Scientist: The target is the UPF0102 protein HYW15_00700 from the Parcubacteria group: MKTQKQVVGNIGEDLASMFLMKHGFKVIERNYRKKWGEIDIVAEKEGVLHFVEVKAISNPNFRPEDAMRAWKKQRLSRAIRTYLLDHKIPDETDFRIDIAAVFLDFLHKKARIRMLENVNL

The starting nanobody, numbered sequentially along its chain, is: EVQLVESGGGLVQPGGSLTLSCAASGFAVSENDMAWYRQAPGKKRELVAFIDDRGYINYMDSVKGRFTISRDNAKNSVYLQMNSLRAEDTAVYYCAALFLSTYMLSWGQGTLVTVSS

The predicted pose of the binder on its target:
């Protein structure tokens, strides 16, 4: 039986992609996966790469700032390095990491997105 | 208060047509992005059709040429015309509104479309 988290993950990525595009981003790739890590959305705005982590949240008390634990940061960093290598992008190319926190309220049939931009690893 | 009420679902034979309606209140459909999503049992929810506040429209590949999204600003409503229906179109269809200034999305209760012999 699927959990609410599994069901809502697709909505979260779709919402994040639409909000990014409406804010001037070009969505390059979704769900870039390696066994050592993954990137939910790869986007570009004004010549700068953005790696976006999408977090679907059902608990209203969860703080989006807590979405990125140290071990997850390490896995994301490895996936980013692999992405840059795969696409022959220079190692010192500037990029940013963003979190798209998607708060889901099934009772009221609402979702809210909070973007935490330029998160440091 | 934001409300979205879908209607027009039902049982239809393959090759048939249905028109879904979404009546919106609490906001103007002309000022926001509107979308139709669908979810079949055991499957991921998927974006079917999208119309932005400027009138740009996009469809998922499998429905292009068969489905048409439109809106009527005077009636504050959005429609999905579904033609040449197939069994794989069986799903609950949800109308959704995307509010970019507040980073909010709302959806309705859904309307069931069943395509079956």
């Amino acid at each position: 039986m699927k959990t609410q988290k599994q069901v809502v993950g697709n909505i979260g990525e779709d919402l994040a992609s639409m909000f990014l595009m409406k804010h001037g981003f070009k969505v390059i790739e979704r769900n870039y996966r390696k066994k050592w890590g993954e990137i939910d959305i790869v986007a570009e705005k004004e010549g700068v790469l953005h790696f976006v982590e999408v977090k679907a949240i059902s608990n209203p008390n969860f703080r989006p700032e807590d979405a990125m634990r140290a071990w997850k940061k390490q896995r994301l960093s490895r996936a980013i390095r692999t992405y840059l290598l795969d696409h022959k992008i220079p190692d010192e190319t500037d990029f940013r990491i963003d979190i798209a926190a998607v708060f889901l309220d099934f009772l009221h049939k609402k979702a809210r997105i909070r973007m935490l931009e330029n998160v440091n690893l | 208060e934001v409300q979205l009420v879908e209607s027009g679902g039902g049982l239809v034979q393959p090759g048939g047509s249905l028109t879904l309606s979404c009546a919106a209140s609490g906001f103007a459909v002309s000022e926001n992005d509107m979308a139709w999503y669908r979810q079949a049992p055991g499957k991921k929810r998927e974006l079917v059709a999208f119309i932005d506040d400027r009138g740009y429209i996009n469809y998922m590949d499998s429905v292009k040429g068969r489905f048409t999204i439109s809106r009527d600003n005077a009636k504050n409503s959005v429609y999905l015309q579904m033609n040449s229906l197939r069994a794989e179109d069986t799903a609950v269809y949800y109308c959704a509104a995307l509010f970019l200034s507040t980073y909010m999305l709302s959806w309705g209760q859904g309307t069931l479309v069943t395509v079956s012999s």

Where do they meet?

Colleague: On a helical surface including target Ile11, Leu15, Met18, Phe19 and Lys22, and along the target strand from Lys109 to Ile113. None of these binders has been made or tested; structures and outcomes are all computed.

Scientist: Binder Tyr103, in CDR3, touches target Phe19, His23 and Ile113, with a backbone hydrogen bond to Ile113. Tyrosine 103 to valine: good or bad idea?

Colleague: Bad idea; predicted binding drops. No reliable pose emerges, but valine's short, branched side chain may fit poorly here.

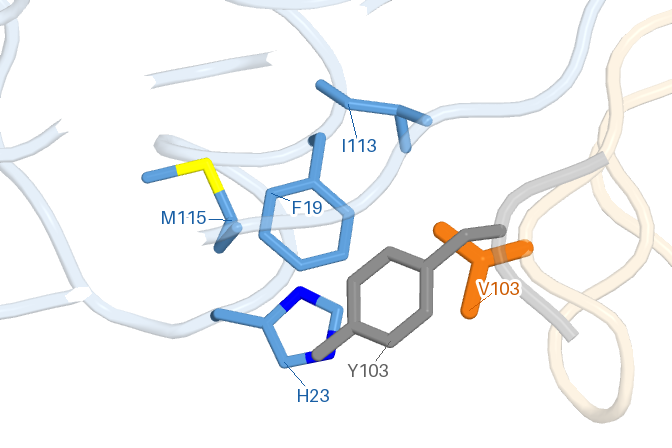
Tyrosine 103 (gray) to valine (orange), with target Phe19, His23 and Ile113 in blue. Only one of the repeated predictions is pictured each time, with dashes for its possible hydrogen bonds; the text goes by what most predictions agree on, which may be fewer bonds.

Scientist: Binder Met104 rests against target Arg112. Does methionine 104 to glutamine reduce affinity?

Colleague: Yes, predicted affinity falls. The new contacts are uncertain; perhaps an amide suits arginine's hydrocarbon stem less well.

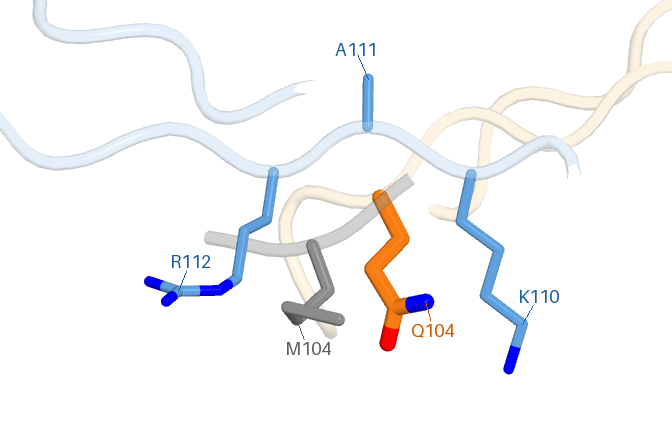
Methionine 104 to glutamine, with target Lys110, Ala111 and Arg112.

Scientist: Binder Phe99 has no consistent target contact. I need something at least as good as the running best. Does phenylalanine 99 to tyrosine clear that bar?

Colleague: No, it is predicted to fall short. Its placement is uncertain, and the contacts don't explain the loss.

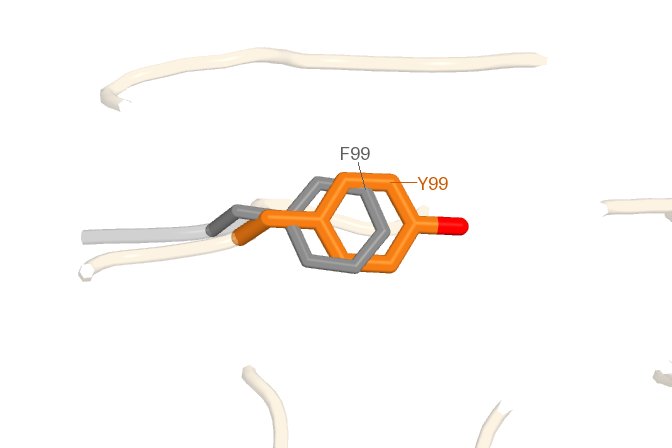
Phenylalanine 99 to tyrosine, with no target residue close enough to show.

Scientist: Binder Leu98 touches target Met18. Should leucine 98 to asparagine go into affinity maturation?

Colleague: No; it seems to undermine modelled binding. There is no dependable pose, but a polar amide is probably a poor partner for greasy methionine.

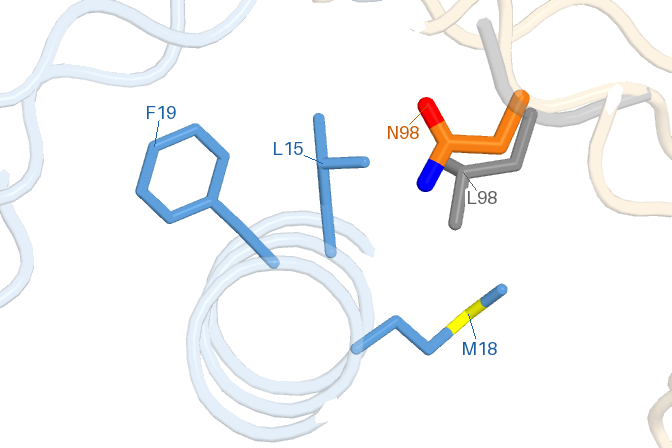
Leucine 98 to asparagine, with target Leu15, Met18 and Phe19.

Scientist: In CDR1, binder Asp33 lies against target Lys22, forming a salt bridge. Does aspartate 33 to glutamate impair binding?

Colleague: Yes, predicted binding suffers, and the pose is unclear. The charge is unchanged, so the extra length may misplace the carboxylate.

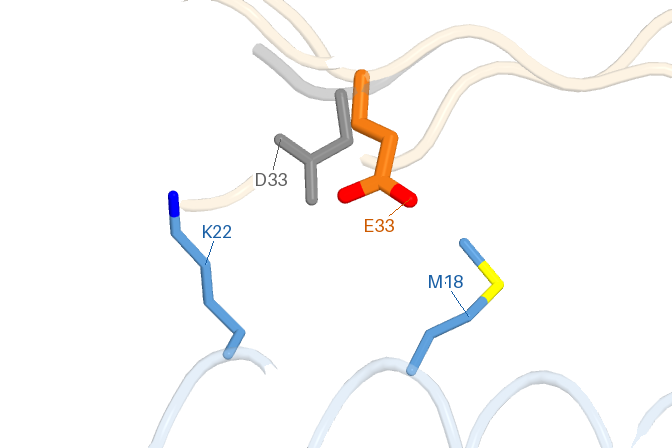
Aspartate 33 to glutamate, with target Met18 and Lys22.

Scientist: Binder Leu105 contacts target Leu15 and Ala111, pairing backbones with the latter. Is leucine 105 to tryptophan a good idea?

Colleague: No, computed binding drops. The geometry is unresolved, though the bulky ring could crowd the paired strands.

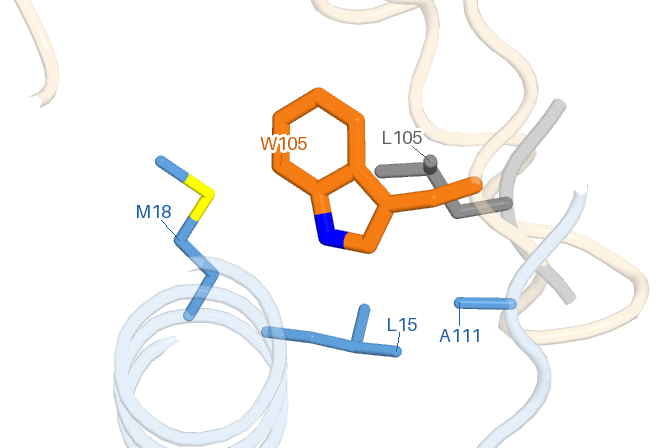
Leucine 105 to tryptophan, with target Leu15, Met18 and Ala111.

Scientist: In CDR2, binder Arg54 sits near target Lys22, also positive. Does arginine 54 to aspartate reduce affinity?

Colleague: Yes, in the prediction, and no clear pose forms. Removing repulsion ought to help, so the contacts don't account for this.

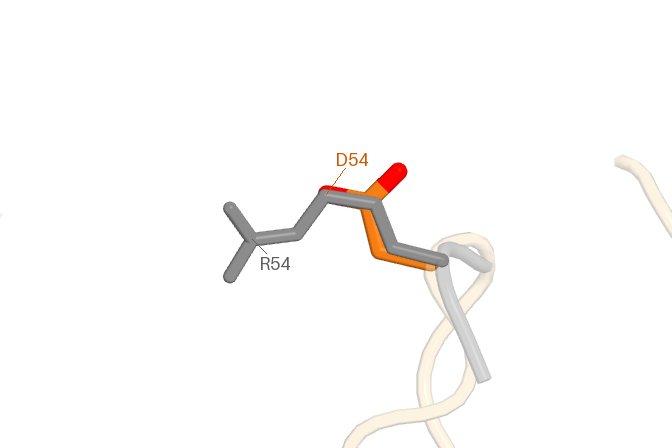
Arginine 54 to aspartate, with no target residue within drawing range.

Scientist: Binder Ser106 grazes target Lys109 and Lys110. Does serine 106 to leucine at least match the running best?

Colleague: No, predicted binding falls short. Without a trustworthy pose, I can only suggest that leucine is too greasy or bulky beside those lysines.

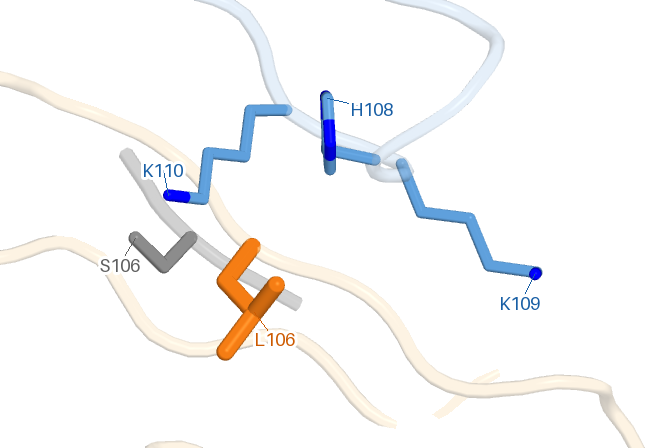
Serine 106 to leucine, with target His108, Lys109 and Lys110.

Scientist: Back to binder Tyr103, against target Phe19, His23 and Ile113. Should tyrosine 103 to asparagine go into maturation?

Colleague: Optional; predicted binding is about the same. Asparagine keeps the Phe19 contact and backbone bond to Ile113 while losing the other packing, so the ring seems dispensable. The starting design remains the running best.

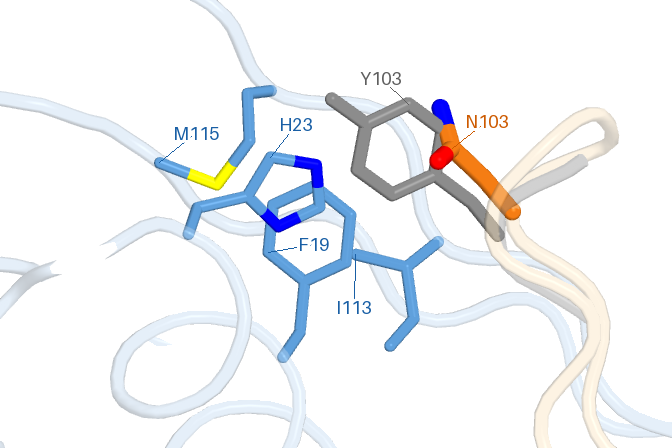
Tyrosine 103 to asparagine, with target Phe19, His23 and Ile113.

Scientist: This step combines phenylalanine 99 to leucine, tyrosine 103 to lysine and serine 106 to glycine. Of those binder residues, only Tyr103 makes substantial contact, around target Phe19. Is binding impaired?

Colleague: Yes, it is predicted to be. The contacts are uncertain, and no single replacement can take the blame.

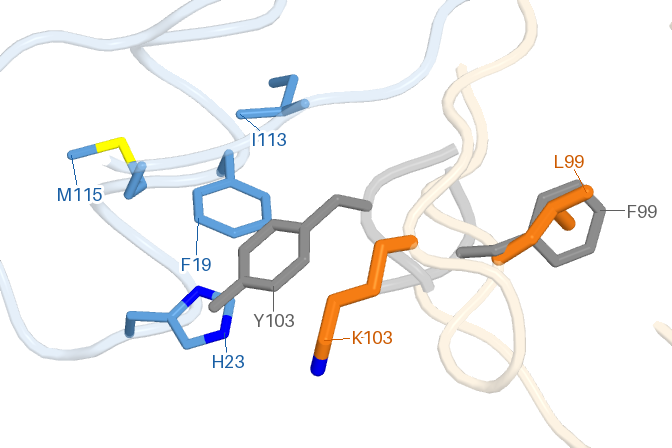
Tyrosine 103 to lysine and phenylalanine 99 to leucine, with target Phe19, His23 and Ile113.

Scientist: Binder Leu98 again, against target Met18. Leucine 98 to isoleucine: good or bad idea?

Colleague: Neither, really; modelled binding holds about steady, and leucine stays. Isoleucine keeps the Met18 contact, suggesting hydrophobicity matters here. Elsewhere, binder Trp107 gains contact with target Ile11, but binder Asp53 loses its salt bridge to target Lys22, and binder Lys44 approaches the like-charged target Arg33.

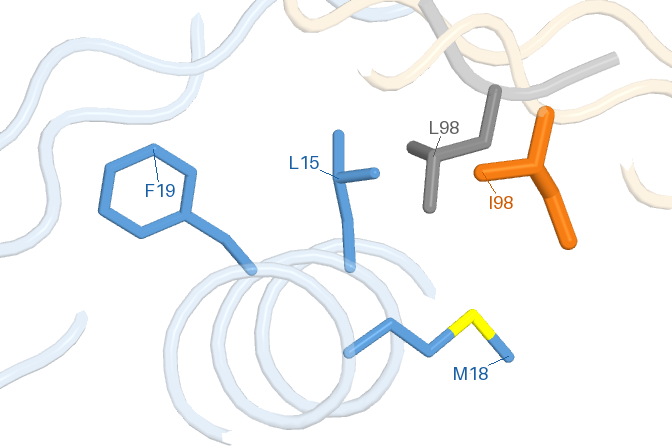
Leucine 98 to isoleucine, with target Leu15, Met18 and Phe19.

Scientist: Binder Leu100 touches target Lys22, Leu105 meets target Leu15 and Ala111, and Ser106 skims the strand's lysines. Do leucine 100 to asparagine, leucine 105 to threonine and serine 106 to aspartate together reduce affinity?

Colleague: Yes, predicted affinity falls, with no reliable pose. Losing hydrophobic packing could contribute, but the effects can't be separated.

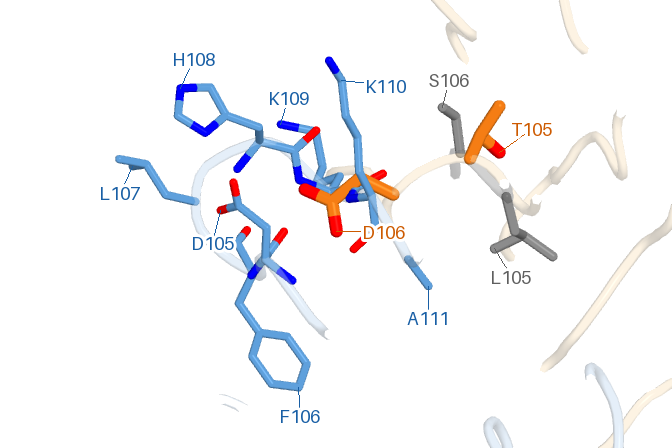
Leucine 105 to threonine and serine 106 to aspartate, overlaid on the earlier pose, with target Phe106, Lys109, Lys110 and Ala111.

Scientist: Binder Thr102 only brushes target Arg112. Does threonine 102 to glycine clear the bar set by the running best?

Colleague: Yes, it is predicted to surpass it, and becomes the running best. Gly102 lightly touches target Leu15, Phe19, Lys22 and Ile113. Binder Ser101 and Lys43 gain backbone hydrogen bonds to target His23 and Lys2, respectively. Binder Leu105 reaches target Met18, while binder Leu100 leaves Lys22. Glycine's flexibility probably lets the loop settle differently.

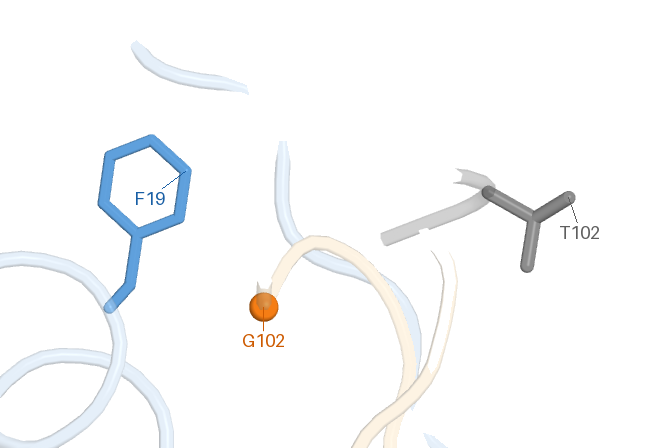
Threonine 102 to glycine beside target Phe19, with the old binder overlaid on the new pose.

Scientist: Binder Gly102 has those light contacts, Met104 now grazes target Ala111 and Arg112, and Phe99 still lacks a steady partner. Should phenylalanine 99 to isoleucine, glycine 102 to asparagine and methionine 104 to isoleucine go into maturation together?

Colleague: No; predicted binding is far worse, and the pose is unresolved. Losing glycine's flexibility may contribute, though this step doesn't isolate it.

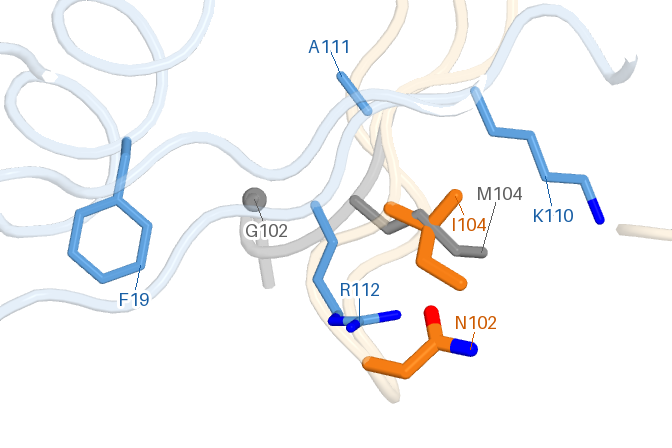
Methionine 104 to isoleucine and glycine 102 to asparagine, with target Phe19, Ala111 and Arg112.

Scientist: In the running best, binder Tyr103 contacts target Phe19 and Ile113. Does tyrosine 103 to arginine impair binding?

Colleague: No, it improves predicted binding and is carried forward. Arginine keeps both contacts and the backbone bond, perhaps using its long stem in place of the ring. Binder Asp33 loses its packing against target Lys22, and binder Lys43 its bond to target Lys2, so the contacts leave the gain unexplained.

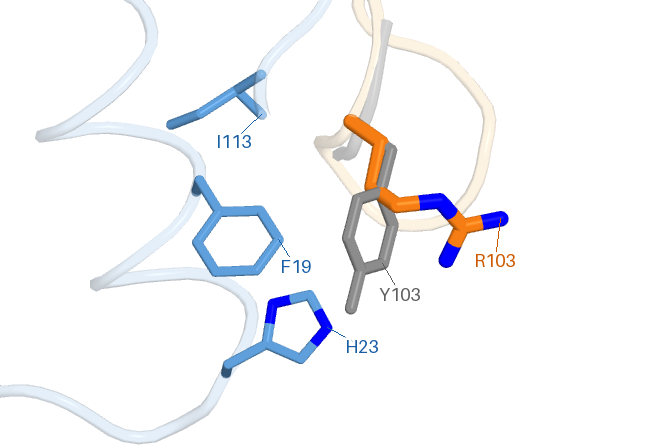
Tyrosine 103 to arginine, with target Phe19, His23 and Ile113.

Scientist: Binder Leu98 touches target Met18, Phe99 has no steady partner, and Ser101 makes a backbone bond to target His23. Leucine 98 to phenylalanine, phenylalanine 99 to isoleucine and serine 101 to alanine: good or bad idea?

Colleague: Good idea; predicted affinity rises, and all three are kept. Phe98 spans target Asp14, Leu15 and Met18, Ile99 has no consistent contact, and Ala101 skims target Phe19, Lys22 and His23. Binder Asp33 now touches Met18, while binder Tyr37 and Arg103 hydrogen-bond to Asp14 and His23, respectively. Binder Lys44 and Arg45 lose packing against target Asn10, as does Arg103 against Ile113. The ring at 98 may cover the helix better, but the credit belongs to the combination.

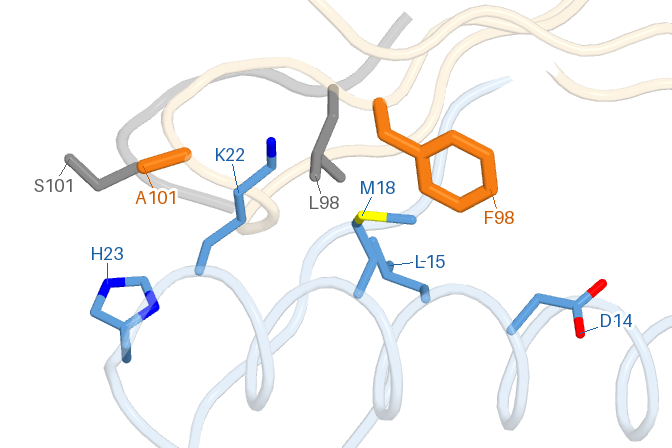
Leucine 98 to phenylalanine and serine 101 to alanine, with target Asp14, Leu15, Met18, Lys22 and His23.

Scientist: Which design is best overall?

Colleague: That one, carrying Phe98, Ile99, Ala101, Gly102 and Arg103. It is predicted to bind far better than the start, with a confidently modelled interface: EVQLVESGGGLVQPGGSLTLSCAASGFAVSENDMAWYRQAPGKKRELVAFIDDRGYINYMDSVKGRFTISRDNAKNSVYLQMNSLRAEDTAVYYCAAFILAGRMLSWGQGTLVTVSS

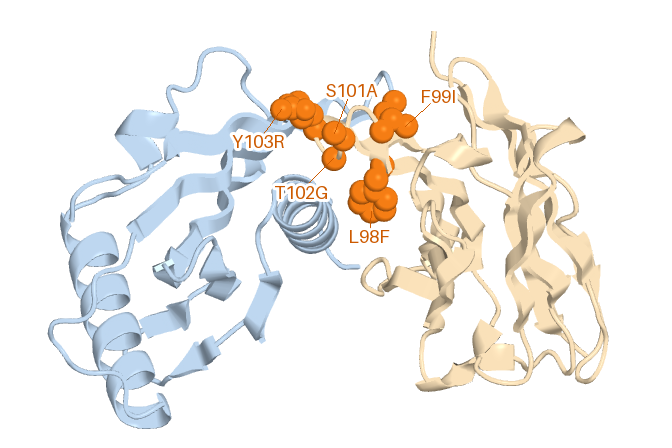
The final complex, with the target pale blue, the binder pale orange and changed side chains as orange spheres.

Scientist: So what does this target want from a binder?

Colleague: The predictions favor backbone pairing from binder positions 103, 105 and 107 to target Ile113, Ala111 and Lys109, with Met104 and Trp107 lying against that strand. They favor hydrophobic cover for target Ile11, Leu15 and Met18, supplied by binder Phe50, Phe98 and Leu105. Around that patch, binder Asp33 and Asp53 pair with target Lys22, and binder Tyr37 bonds to target Asp14. Flexible glycine is preferred at 102, and arginine at 103, against target Phe19 and His23.

They argue against asparagine at 98, tyrosine at 99, valine at 103, glutamine at 104, tryptophan at 105 and leucine at 106, and against lengthening Asp33 or reversing the charge of Arg54.